# Reading the surface of a small bacterial domain

What are we trying to hold? The target is a DUF1659 domain-containing protein from the bacterium Peptoniphilus, and the chain shown may be only one domain of it.

Target sequence: MAKVNVSRKLKTKLNAGLGKNGKESYKTISLDRLEENVSTENALKVGEFIGKIVDKKVKSVTKVSEEEITSEL

The binder is a minibinder, a small protein of three helices.

Starting design: QNAAAKAALGFPLNAAIIRLIVRFLRQQAGTILKKLPRKRRRKVVRILEELREEVEDPDDRRTLQETIDLLRN

The two are predicted to dock like this:
Amino acid sequence: MAKVNVSRKLKTKLNAGLGKNGKESYKTISLDRLEENVSTENALKVGEFIGKIVDKKVKSVTKVSEEEITSEL
Amino acid sequence: QNAAAKAALGFPLNAAIIRLIVRFLRQQAGTILKKLPRKRRRKVVRILEELREEVEDPDDRRTLQETIDLLRN
């Protein structure tokens, strides 16, 4: 018997300008406890909202799911 | 019904997107949004005021108002 704990997040990767090494740098903002069935279109629009309010361009939006599996005993 | 929010955000909103935006505000207003420059916070307040006019759920409206109040300082 196994117990599964699921963690779902939306990660919005934002351009943060050039770093000290002259390469592009990024900042990621996480939205935790995402519902299971968020569409890619809606996820992108939420990421674009986040980018607009923090005034940074969106590089990408990622839906992340993690499953922790443990013995139920 | 989404006309004012579309003008401020540049894309139409639906209930699923509004729900995710409100969740983001609950999680990140005190951490990310409070730290924005005053000029940016004023713009965000305008965006949230327009969003509030399209949100009917009382708990979501309360979250929007609390965030607006937080950012006006």
């Amino acid at each position: 018997m196994a117990k599964v704990n699921v963690s779902r997040k939306l990660k919005t990767k934002l351009n943060a300008g050039l770093g000290k090494n002259g390469k592009e740098s990024y900042k990621t903002i996480s939205l935790d406890r995402l519902e299971e069935n968020v569409s890619t279109e809606n996820a992108l629009k939420v990421g674009e909202f986040i980018g607009k309010i923090v005034d940074k361009k969106v590089k990408s939006v990622t839906k992340v799911s993690e499953e922790e599996i443990t013995s139920e005993l | 019904q989404n006309a004012a929010a579309k003008a401020a955000l540049g894309f139409p909103l639906n209930a699923a997107i509004i729900r995710l935006i409100v969740r983001f505000l609950r999680q990140q207003a005190g951490t990310i949004l409070k730290k924005l420059p005053r000029k940016r916070r004023r713009k965000v307040v305008r965006i949230l005021e327009e969003l509030r006019e399209e949100v009917e759920d009382p708990d979501d409206r309360r979250t929007l108002q609390e965030t607006i109040d937080l950012l006006r300082n």

Where do the two meet? On the target, a strand (Ile29 to Asp32) runs into a loop carrying Arg33, Leu34 and Glu35, and beside them lies a helix from Asn42 to Val54. The surface is largely greasy, with Leu31, Val46, Phe49 and Ile53 prominent, but Glu35, Lys45, Lys52 and Asp55 add charge. The binder's helix 2 makes most of the contacts; helix 1, helix 3 and the loops supply the rest.

Every structure and every outcome here is computed from modelled complexes, not measured, so whether any design really binds is unknown. Each trial changes the current lead, and its mutations are kept only if the prediction improves.

## The strand and the helix beside it

What if the binder's helix 2 becomes greasier where it faces the strand? The trial combines Arg19→Trp, Ile21→Val and Gln27→Leu. Arg19 forms a salt bridge with the target's Glu35, Ile21 packs against Phe49, and Gln27 hydrogen-bonds to the backbone of Asp32. The result is a large predicted loss, and the lead stays. Trp19 rests on Leu34, Val21 keeps Phe49, and Leu27 only grazes the strand. A likely reason is that neither Trp nor Leu can replace the polar contacts that vanish.

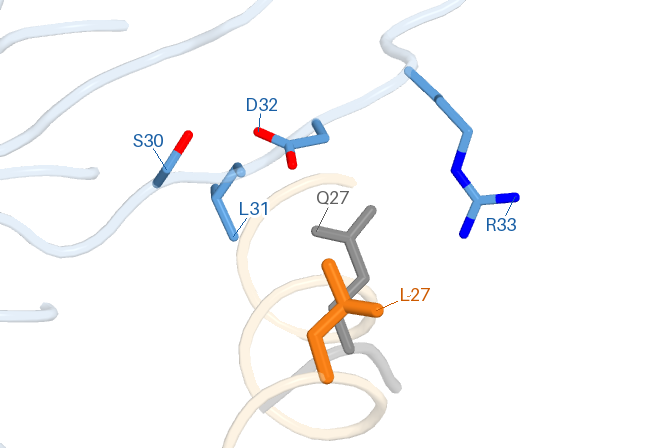
Close-up of Gln27→Leu, with the old side chain gray, the new one orange and the target's Ser30, Leu31, Asp32 and Arg33 blue. In every panel, a dashed line is a polar contact in that particular model; the text follows the consensus of the predictions, so the two can differ.

Can a bulkier side chain fill the space near the target's Val38 and Val46? Leu20→Phe arrives with Leu9→Glu and Ile17→Val. Leu20 packs on Leu31, Val38 and Val46; Leu9 on Phe49 and Lys52; Ile17 on Asn42 and Lys45. Predicted binding is greatly reduced, so nothing is carried forward. Phe20 actually touches more of the target, and Val17 keeps its neighbors. Glu9, though, holds Lys52 only through its own backbone, and its charge probably suits the greasy Phe49 poorly.

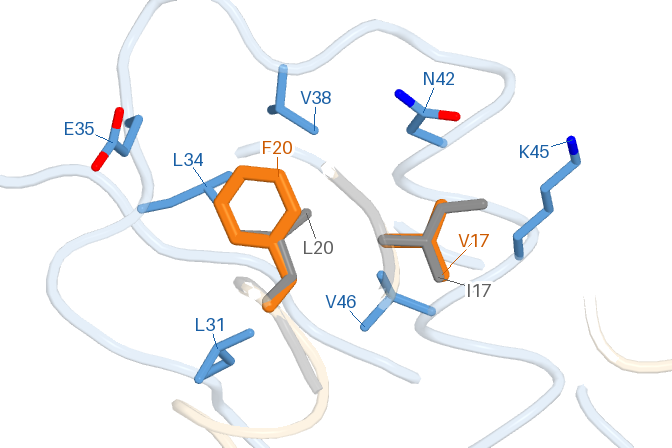
Close-up of Leu20→Phe and Ile17→Val, with the target's Leu31, Leu34, Glu35, Val38, Asn42, Lys45 and Val46.

## Around Phe49 and Ile53

How much change can the greasy patch take at once? Here Leu9→Arg, Ile21→Pro and Ile47→Phe come together. Leu9 and Ile21 both pack on the target's Phe49, while Ile47, on helix 3, packs on Ile53. This is expected to be a far weaker binder, and the lead is unchanged. The model settles on no reliable placement, so there are no new contacts to read. Proline tends to disrupt a helix, which may be part of the trouble.

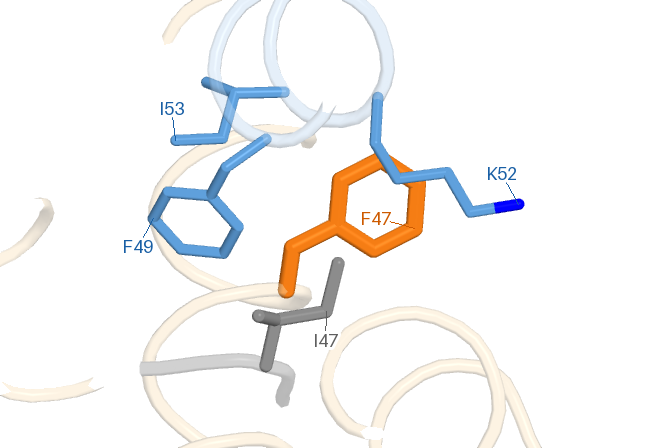
Close-up of Ile47→Phe, with the target's Phe49, Lys52 and Ile53.

Is one positive charge as good as another? Arg23→Lys tests that beside Gln27→Met and Val44→Ile. Arg23 packs on Leu31, hydrogen-bonds to the backbone of Arg33 and pairs with Glu35; Gln27 bonds to the backbone of Asp32; Val44 packs on Ile53. The trio is predicted to bind more weakly, and is dropped. Lys23 keeps the backbone bond but not the salt bridge, Met27 packs on Asp32 without a hydrogen bond, and Ile44 still meets Ile53. The lost polar contacts plausibly matter.

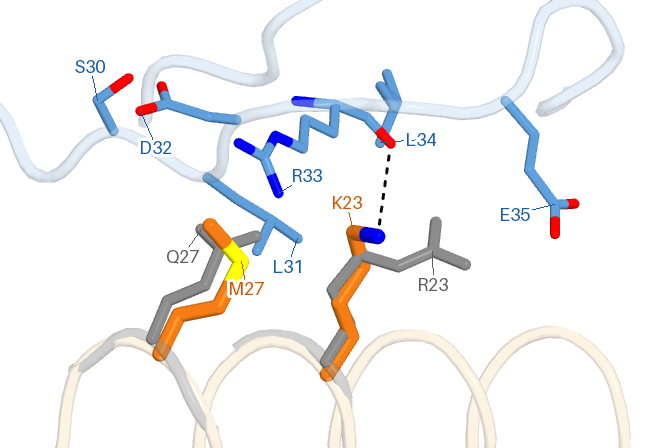
Close-up of Arg23→Lys and Gln27→Met, with the target's Ser30, Leu31, Asp32, Arg33, Leu34 and Glu35.

What does the binder's Phe24 contribute? Phe24→Ala removes its ring, alongside Gln27→Glu and Ile47→Ser. Phe24 packs on the target's Phe49 and Ile50, Gln27 bonds to the backbone of Asp32, and Ile47 packs on Ile53. A large predicted loss follows, and the lead stands. Again the modelled pose is too uncertain to give contacts. The likeliest reading is that Ala and Ser offer too little greasy surface, though Glu27 also brings a negative charge near Asp32.

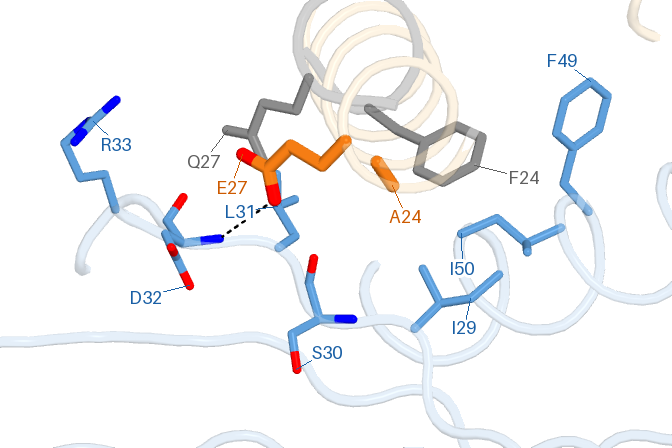
Close-up of Phe24→Ala and Gln27→Glu, with the target's Ile29, Ser30, Leu31, Asp32, Arg33, Phe49 and Ile50.

Do gentler changes around helix 1 register? Leu9→Met joins Pro12→Glu and Ala16→Ser. Leu9 packs on Phe49 and Lys52, while Pro12 and Ala16 merely brush Lys45 and Asn42. Predicted binding is essentially unchanged, and the lead keeps its original residues. Met9 still packs on Phe49, and the other two sites remain marginal. Met is greasy and close to Leu in size, which may be why so little shifts.

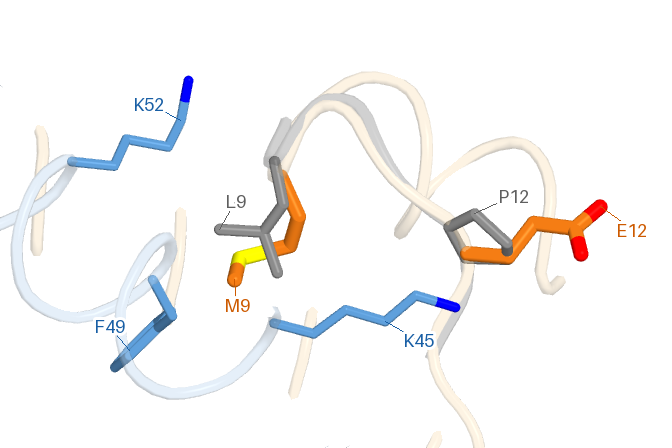
Close-up of Leu9→Met and Pro12→Glu, with the target's Lys45, Phe49 and Lys52.

## From Val46 to Asp55

What if side chains are cut back at both ends of the site? Leu20→Ala sits at one end, Leu36→Gln and Arg40→Ala at the other. Leu20 packs on Leu31, Val38 and Val46; Leu36 on Val54; Arg40 bonds to the backbone of Lys52 and pairs with Asp55. Predicted binding falls sharply, so the lead remains. Ala20 reaches only Val46 and Ala40 touches nothing steadily, while Gln36 gains a hydrogen bond to the backbone of Val54. The smaller side chains probably leave too much uncovered.

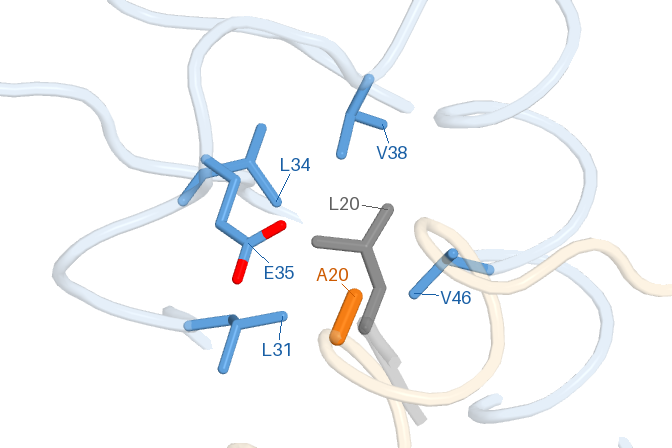
Close-up of Leu20→Ala, with the target's Leu31, Leu34, Glu35, Val38 and Val46.

Can small adjustments among greasy residues matter? Consider Ala8→Ile, Ile17→Val and Leu51→Val. Ala8 bonds to Lys52 through its backbone, Ile17 packs on Asn42 and Lys45, and Leu51 has no steady contact. This set is predicted to bind more tightly, and all three mutations enter the current lead. Yet Ile8 and Val17 keep the old contacts and Val51 only skims Phe49, so the contacts don't really explain the gain.

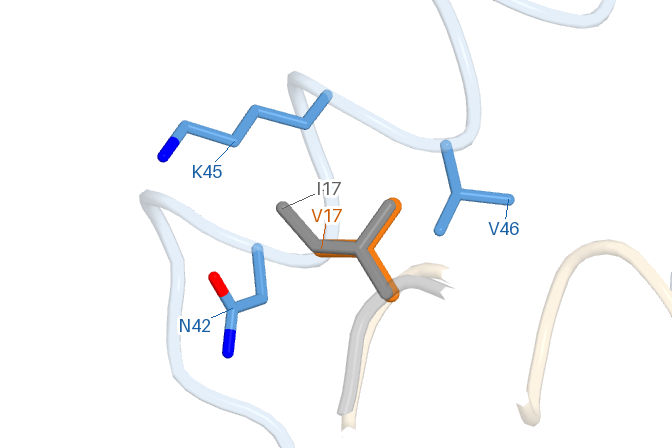
Close-up of Ile17→Val, with the target's Asn42, Lys45 and Val46.

Would helix 3 do better with a long, charged side chain over Ile53? Ile47→Arg is tried with Pro12→Ala and Ala16→Val. Ile47 packs on Ile53; Pro12 and Ala16 have only glancing contact with Lys45 and Asn42. The outcome is a predicted loss, and the lead holds. Arg47 still packs on Ile53 and adds a hydrogen bond to the backbone of Lys52. Its positive charge near that lysine may be unwelcome.

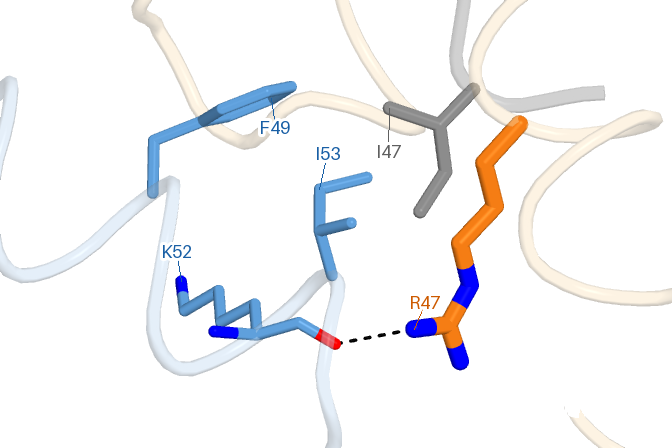
Close-up of Ile47→Arg, with the target's Phe49, Lys52 and Ile53.

Could position 20 carry a charge instead? Leu20→Arg is combined with Val17→Ile and Arg40→Ser. Leu20 packs on Leu31, Val38 and Val46, Val17 on Asn42 and Lys45, and Arg40 pairs with Asp55. The design is expected to be a much weaker binder, and none of it is kept. No trustworthy pose emerges. A charged Arg20 among greasy target residues is a reasonable suspect, but the trial cannot separate it from its partners.

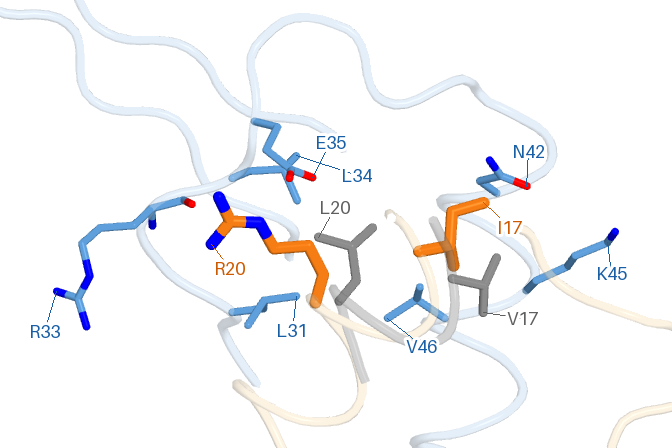
Close-up of Leu20→Arg and Val17→Ile, the variant laid onto the earlier design's pose, with the target's Leu31, Arg33, Leu34, Glu35, Asn42, Lys45 and Val46.

Must position 40 be charged at all? Arg40→Gln asks this, together with Val17→Leu and Val44→Ala. Arg40 bonds to the backbone of Lys52 and pairs with Asp55, Val17 packs on Asn42 and Lys45, and Val44 on Ile53. Predicted binding is improved, and all three mutations join the lead. Gln40 bonds to the backbones of Lys52 and Ile53, Leu17 packs on Lys45 and Val46, and Ala44 keeps Ile53. Perhaps a neutral polar side chain serves this edge well enough without the salt bridge.

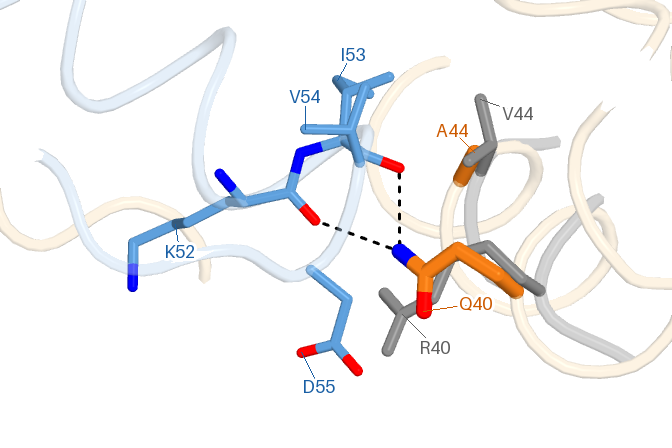
Close-up of Arg40→Gln and Val44→Ala, with the target's Lys52, Ile53, Val54 and Asp55.

## Off the interface, and back to Phe49

What happens where the binder does not touch the target? Asn2→Ala, Lys35→Gly and Lys39→Ala all change residues with no steady contact. Predicted binding stays about the same, and the lead is left as it was. The new residues touch nothing either, which fits the flat result.

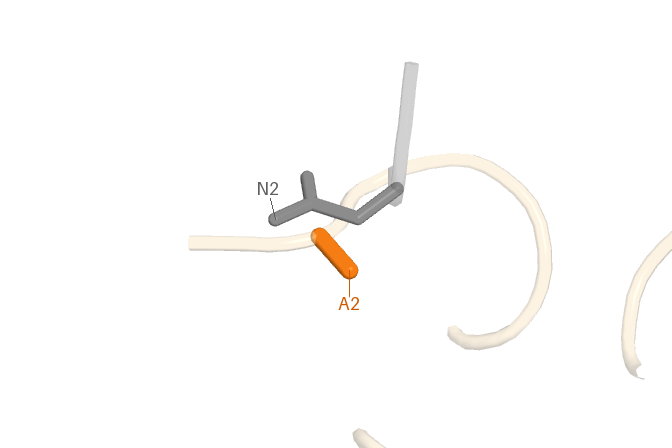
Close-up of Asn2→Ala, with no target residue close enough to be drawn.

Can the patch around Phe49 accept a charge from helix 2? Ile21→Arg comes with Leu33→Val and Ile47→Phe. Ile21 packs on Phe49, Leu33 grazes Ile53, and Ile47 now packs on Phe49, Lys52 and Ile53. The prediction is a steep loss, and the lead survives intact. The modelled complex is again too unsure to show contacts. Arg21's charge facing a greasy ring is one plausible cause.

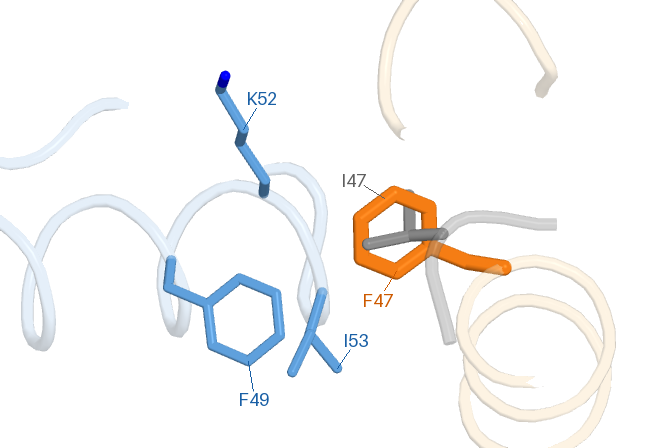
Close-up of Ile47→Phe, with the target's Phe49, Lys52 and Ile53.

And if tyrosine, both aromatic and polar, goes there? Ile21→Tyr and Ile47→Tyr are joined by Leu20→Ile. Ile21 packs on Phe49, Ile47 on Phe49, Lys52 and Ile53, and Leu20 on Val38 and Val46. It is predicted to bind more weakly, so the mutations are discarded. Locally this looks surprising: Tyr21 gains a hydrogen bond to the backbone of Lys45, while Ile20 and Tyr47 keep their contacts. But the salt bridge from Arg19 to Glu35 is lost, perhaps a cost of fitting larger side chains.

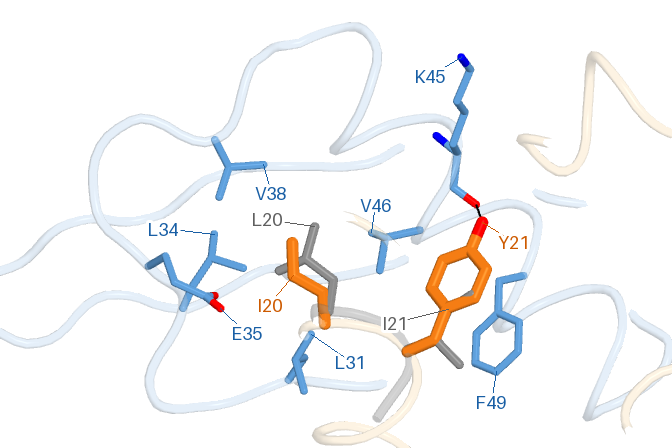
Close-up of Leu20→Ile and Ile21→Tyr, with the target's Leu31, Leu34, Glu35, Val38, Lys45, Val46 and Phe49.

## The strand edge again

Does position 23 need its positive charge? Arg23→Leu removes it, with Gln28→Lys and Asn73→Gln. In this lead Arg23 packs on Leu31 and bonds to the backbone of Arg33, Gln28 bonds to the backbone of Ser30, and Asn73 touches nothing. The trio is expected to be a stronger binder, and it becomes the current lead. Leu23 packs on Leu31 and Leu34, while Lys28 keeps its bond and adds packing on Ile29. Greasy Leu23 plausibly suits its greasy neighbors.

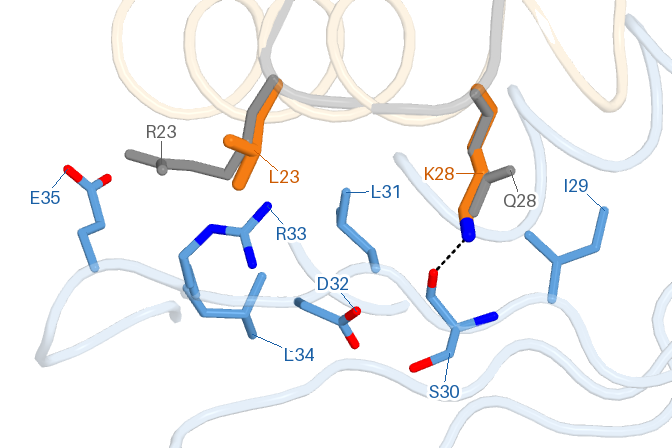
Close-up of Arg23→Leu and Gln28→Lys, with the target's Ile29, Ser30, Leu31, Asp32, Arg33, Leu34 and Glu35.

What if Phe24 gives way to an acid? Phe24→Glu is paired with Asn14→Ser and Arg19→His. Phe24 packs on Leu31, Phe49 and Ile50, Asn14 hydrogen-bonds to Asn42, and Arg19 pairs with Glu35. Predicted binding drops heavily, and the lead stays put. Glu24 reaches only Leu31, and Ser14 and His19 make no steady contact. A charge replacing an aromatic ring among greasy residues is a likely problem, but the other losses count too.

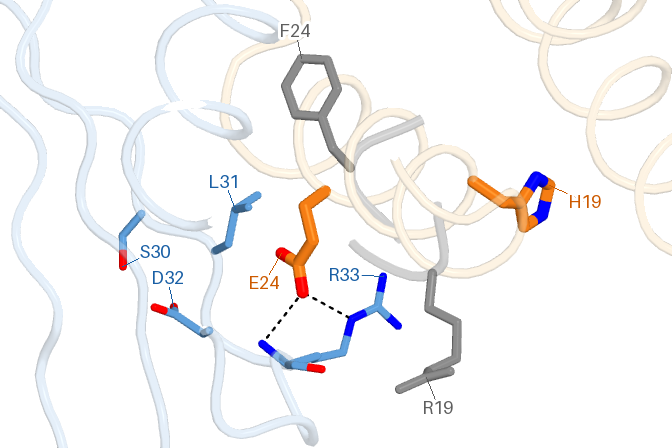
Close-up of Phe24→Glu and Arg19→His, the old binder laid onto the new pose, with the target's Ser30, Leu31, Asp32 and Arg33.

Can several contacts be trimmed without harm? Leu17→Asn, Phe24→Ala and Lys28→Asn shorten or polarize three of them. Leu17 packs on Lys45 and Val46, Phe24 on Leu31, Phe49 and Ile50, and Lys28 on Ile29 with a bond to the backbone of Ser30. A predicted loss follows, and the lead is retained. Ala24 keeps Leu31 and Ile50 but not Phe49, and both asparagines make only faint contact. Lost greasy surface is the probable reason.

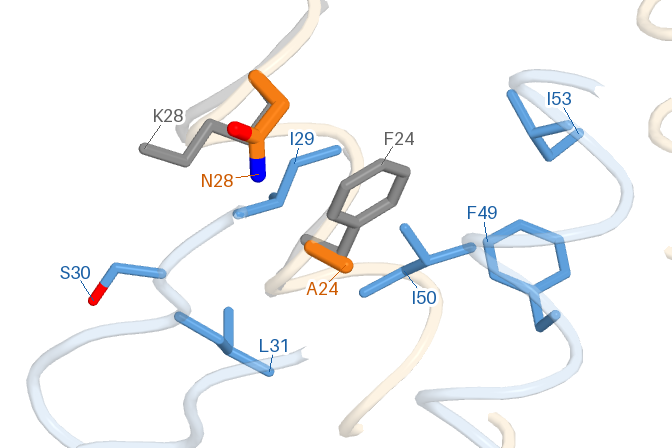
Close-up of Phe24→Ala and Lys28→Asn, with the target's Ile29, Ser30, Leu31, Phe49, Ile50 and Ile53.

Could an aromatic residue replace Gln27? Gln27→Tyr is accompanied by Ile8→Asp and Val51→Phe. Gln27 bonds to the backbone of Asp32; Ile8 and Val51 lightly touch Lys52 and Phe49. The design is predicted to bind far more weakly, and the lead is unaffected. Tyr27 packs on Arg33 instead, and Asp8 and Phe51 have no steady contact. Tyr is much larger than Gln, which may be why the Asp32 contact is lost.

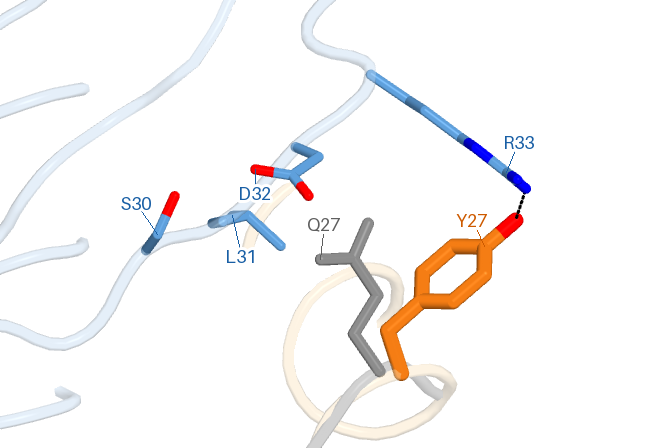
Close-up of Gln27→Tyr, with the target's Ser30, Leu31, Asp32 and Arg33.

Will Phe24 tolerate just an added hydroxyl? Phe24→Tyr is tested with Ile8→Gln and Arg19→Gln. Phe24 packs on Leu31, Phe49 and Ile50, Arg19 pairs with Glu35, and Ile8 brushes Lys52. Predicted binding is reduced, and the mutations are not kept. Tyr24 holds Phe49 and Ile50 but drops Leu31, Gln8 still brushes Lys52, and Gln19 touches nothing steadily. Uncharged Gln cannot form the salt bridge, a likely part of the loss.

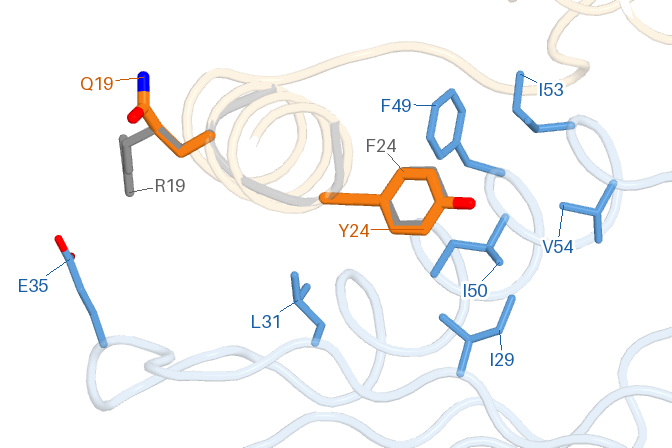
Close-up of Phe24→Tyr and Arg19→Gln, with the target's Ile29, Leu31, Glu35, Phe49, Ile50, Ile53 and Val54.

The overall best is therefore the design that took in Arg23→Leu, Gln28→Lys and Asn73→Gln, on top of the earlier kept mutations. Its predicted gain over the starting design is large.

Final design: QNAAAKAILGFPLNAALIRLIVLFLRQKAGTILKKLPRKQRRKAVRILEEVREEVEDPDDRRTLQETIDLLRQ

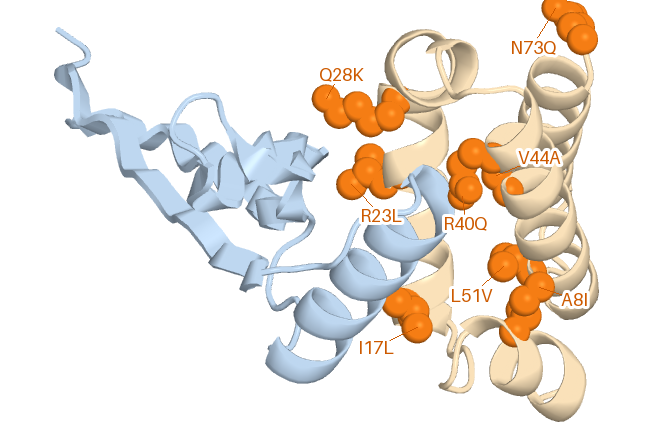
The whole final complex, with the target pale blue, the binder pale orange and the side chains that differ from the start as orange spheres.

## What this target wants from a binder

What do the predictions favor? First, a greasy face on helix 2. Phe24 sits against Leu31, Phe49 and Ile50, and Ala, Glu and Tyr there all appear in losing trials. Ile21 and Leu20 likewise outlast every replacement tried, whether greasy, polar or charged. Leu suits positions 17 and 23 in the final design, though each arrived with partners.

Second, a few well-placed polar contacts. Arg19 faces Glu35, and Trp, His and Gln there all accompany losses. Gln27 reaches the backbone of Asp32, and Leu, Met, Glu and Tyr fare no better. At position 40, Gln belongs to an improving set, while Ala and Ser belong to losing ones. Lys28 joins strand packing to a hydrogen bond.

Third, a compact greasy fit from helix 3. Ile47 covers Phe49, Lys52 and Ile53, and Phe, Tyr, Ser and Arg all come with losses. Ala44 seems sufficient beside Ile53.

What is best avoided? Charge facing Phe49 or Val46, and lost bulk at positions 20 and 24. Since every trial changes several residues at once, these are patterns rather than proofs, and no single mutation's effect is isolated.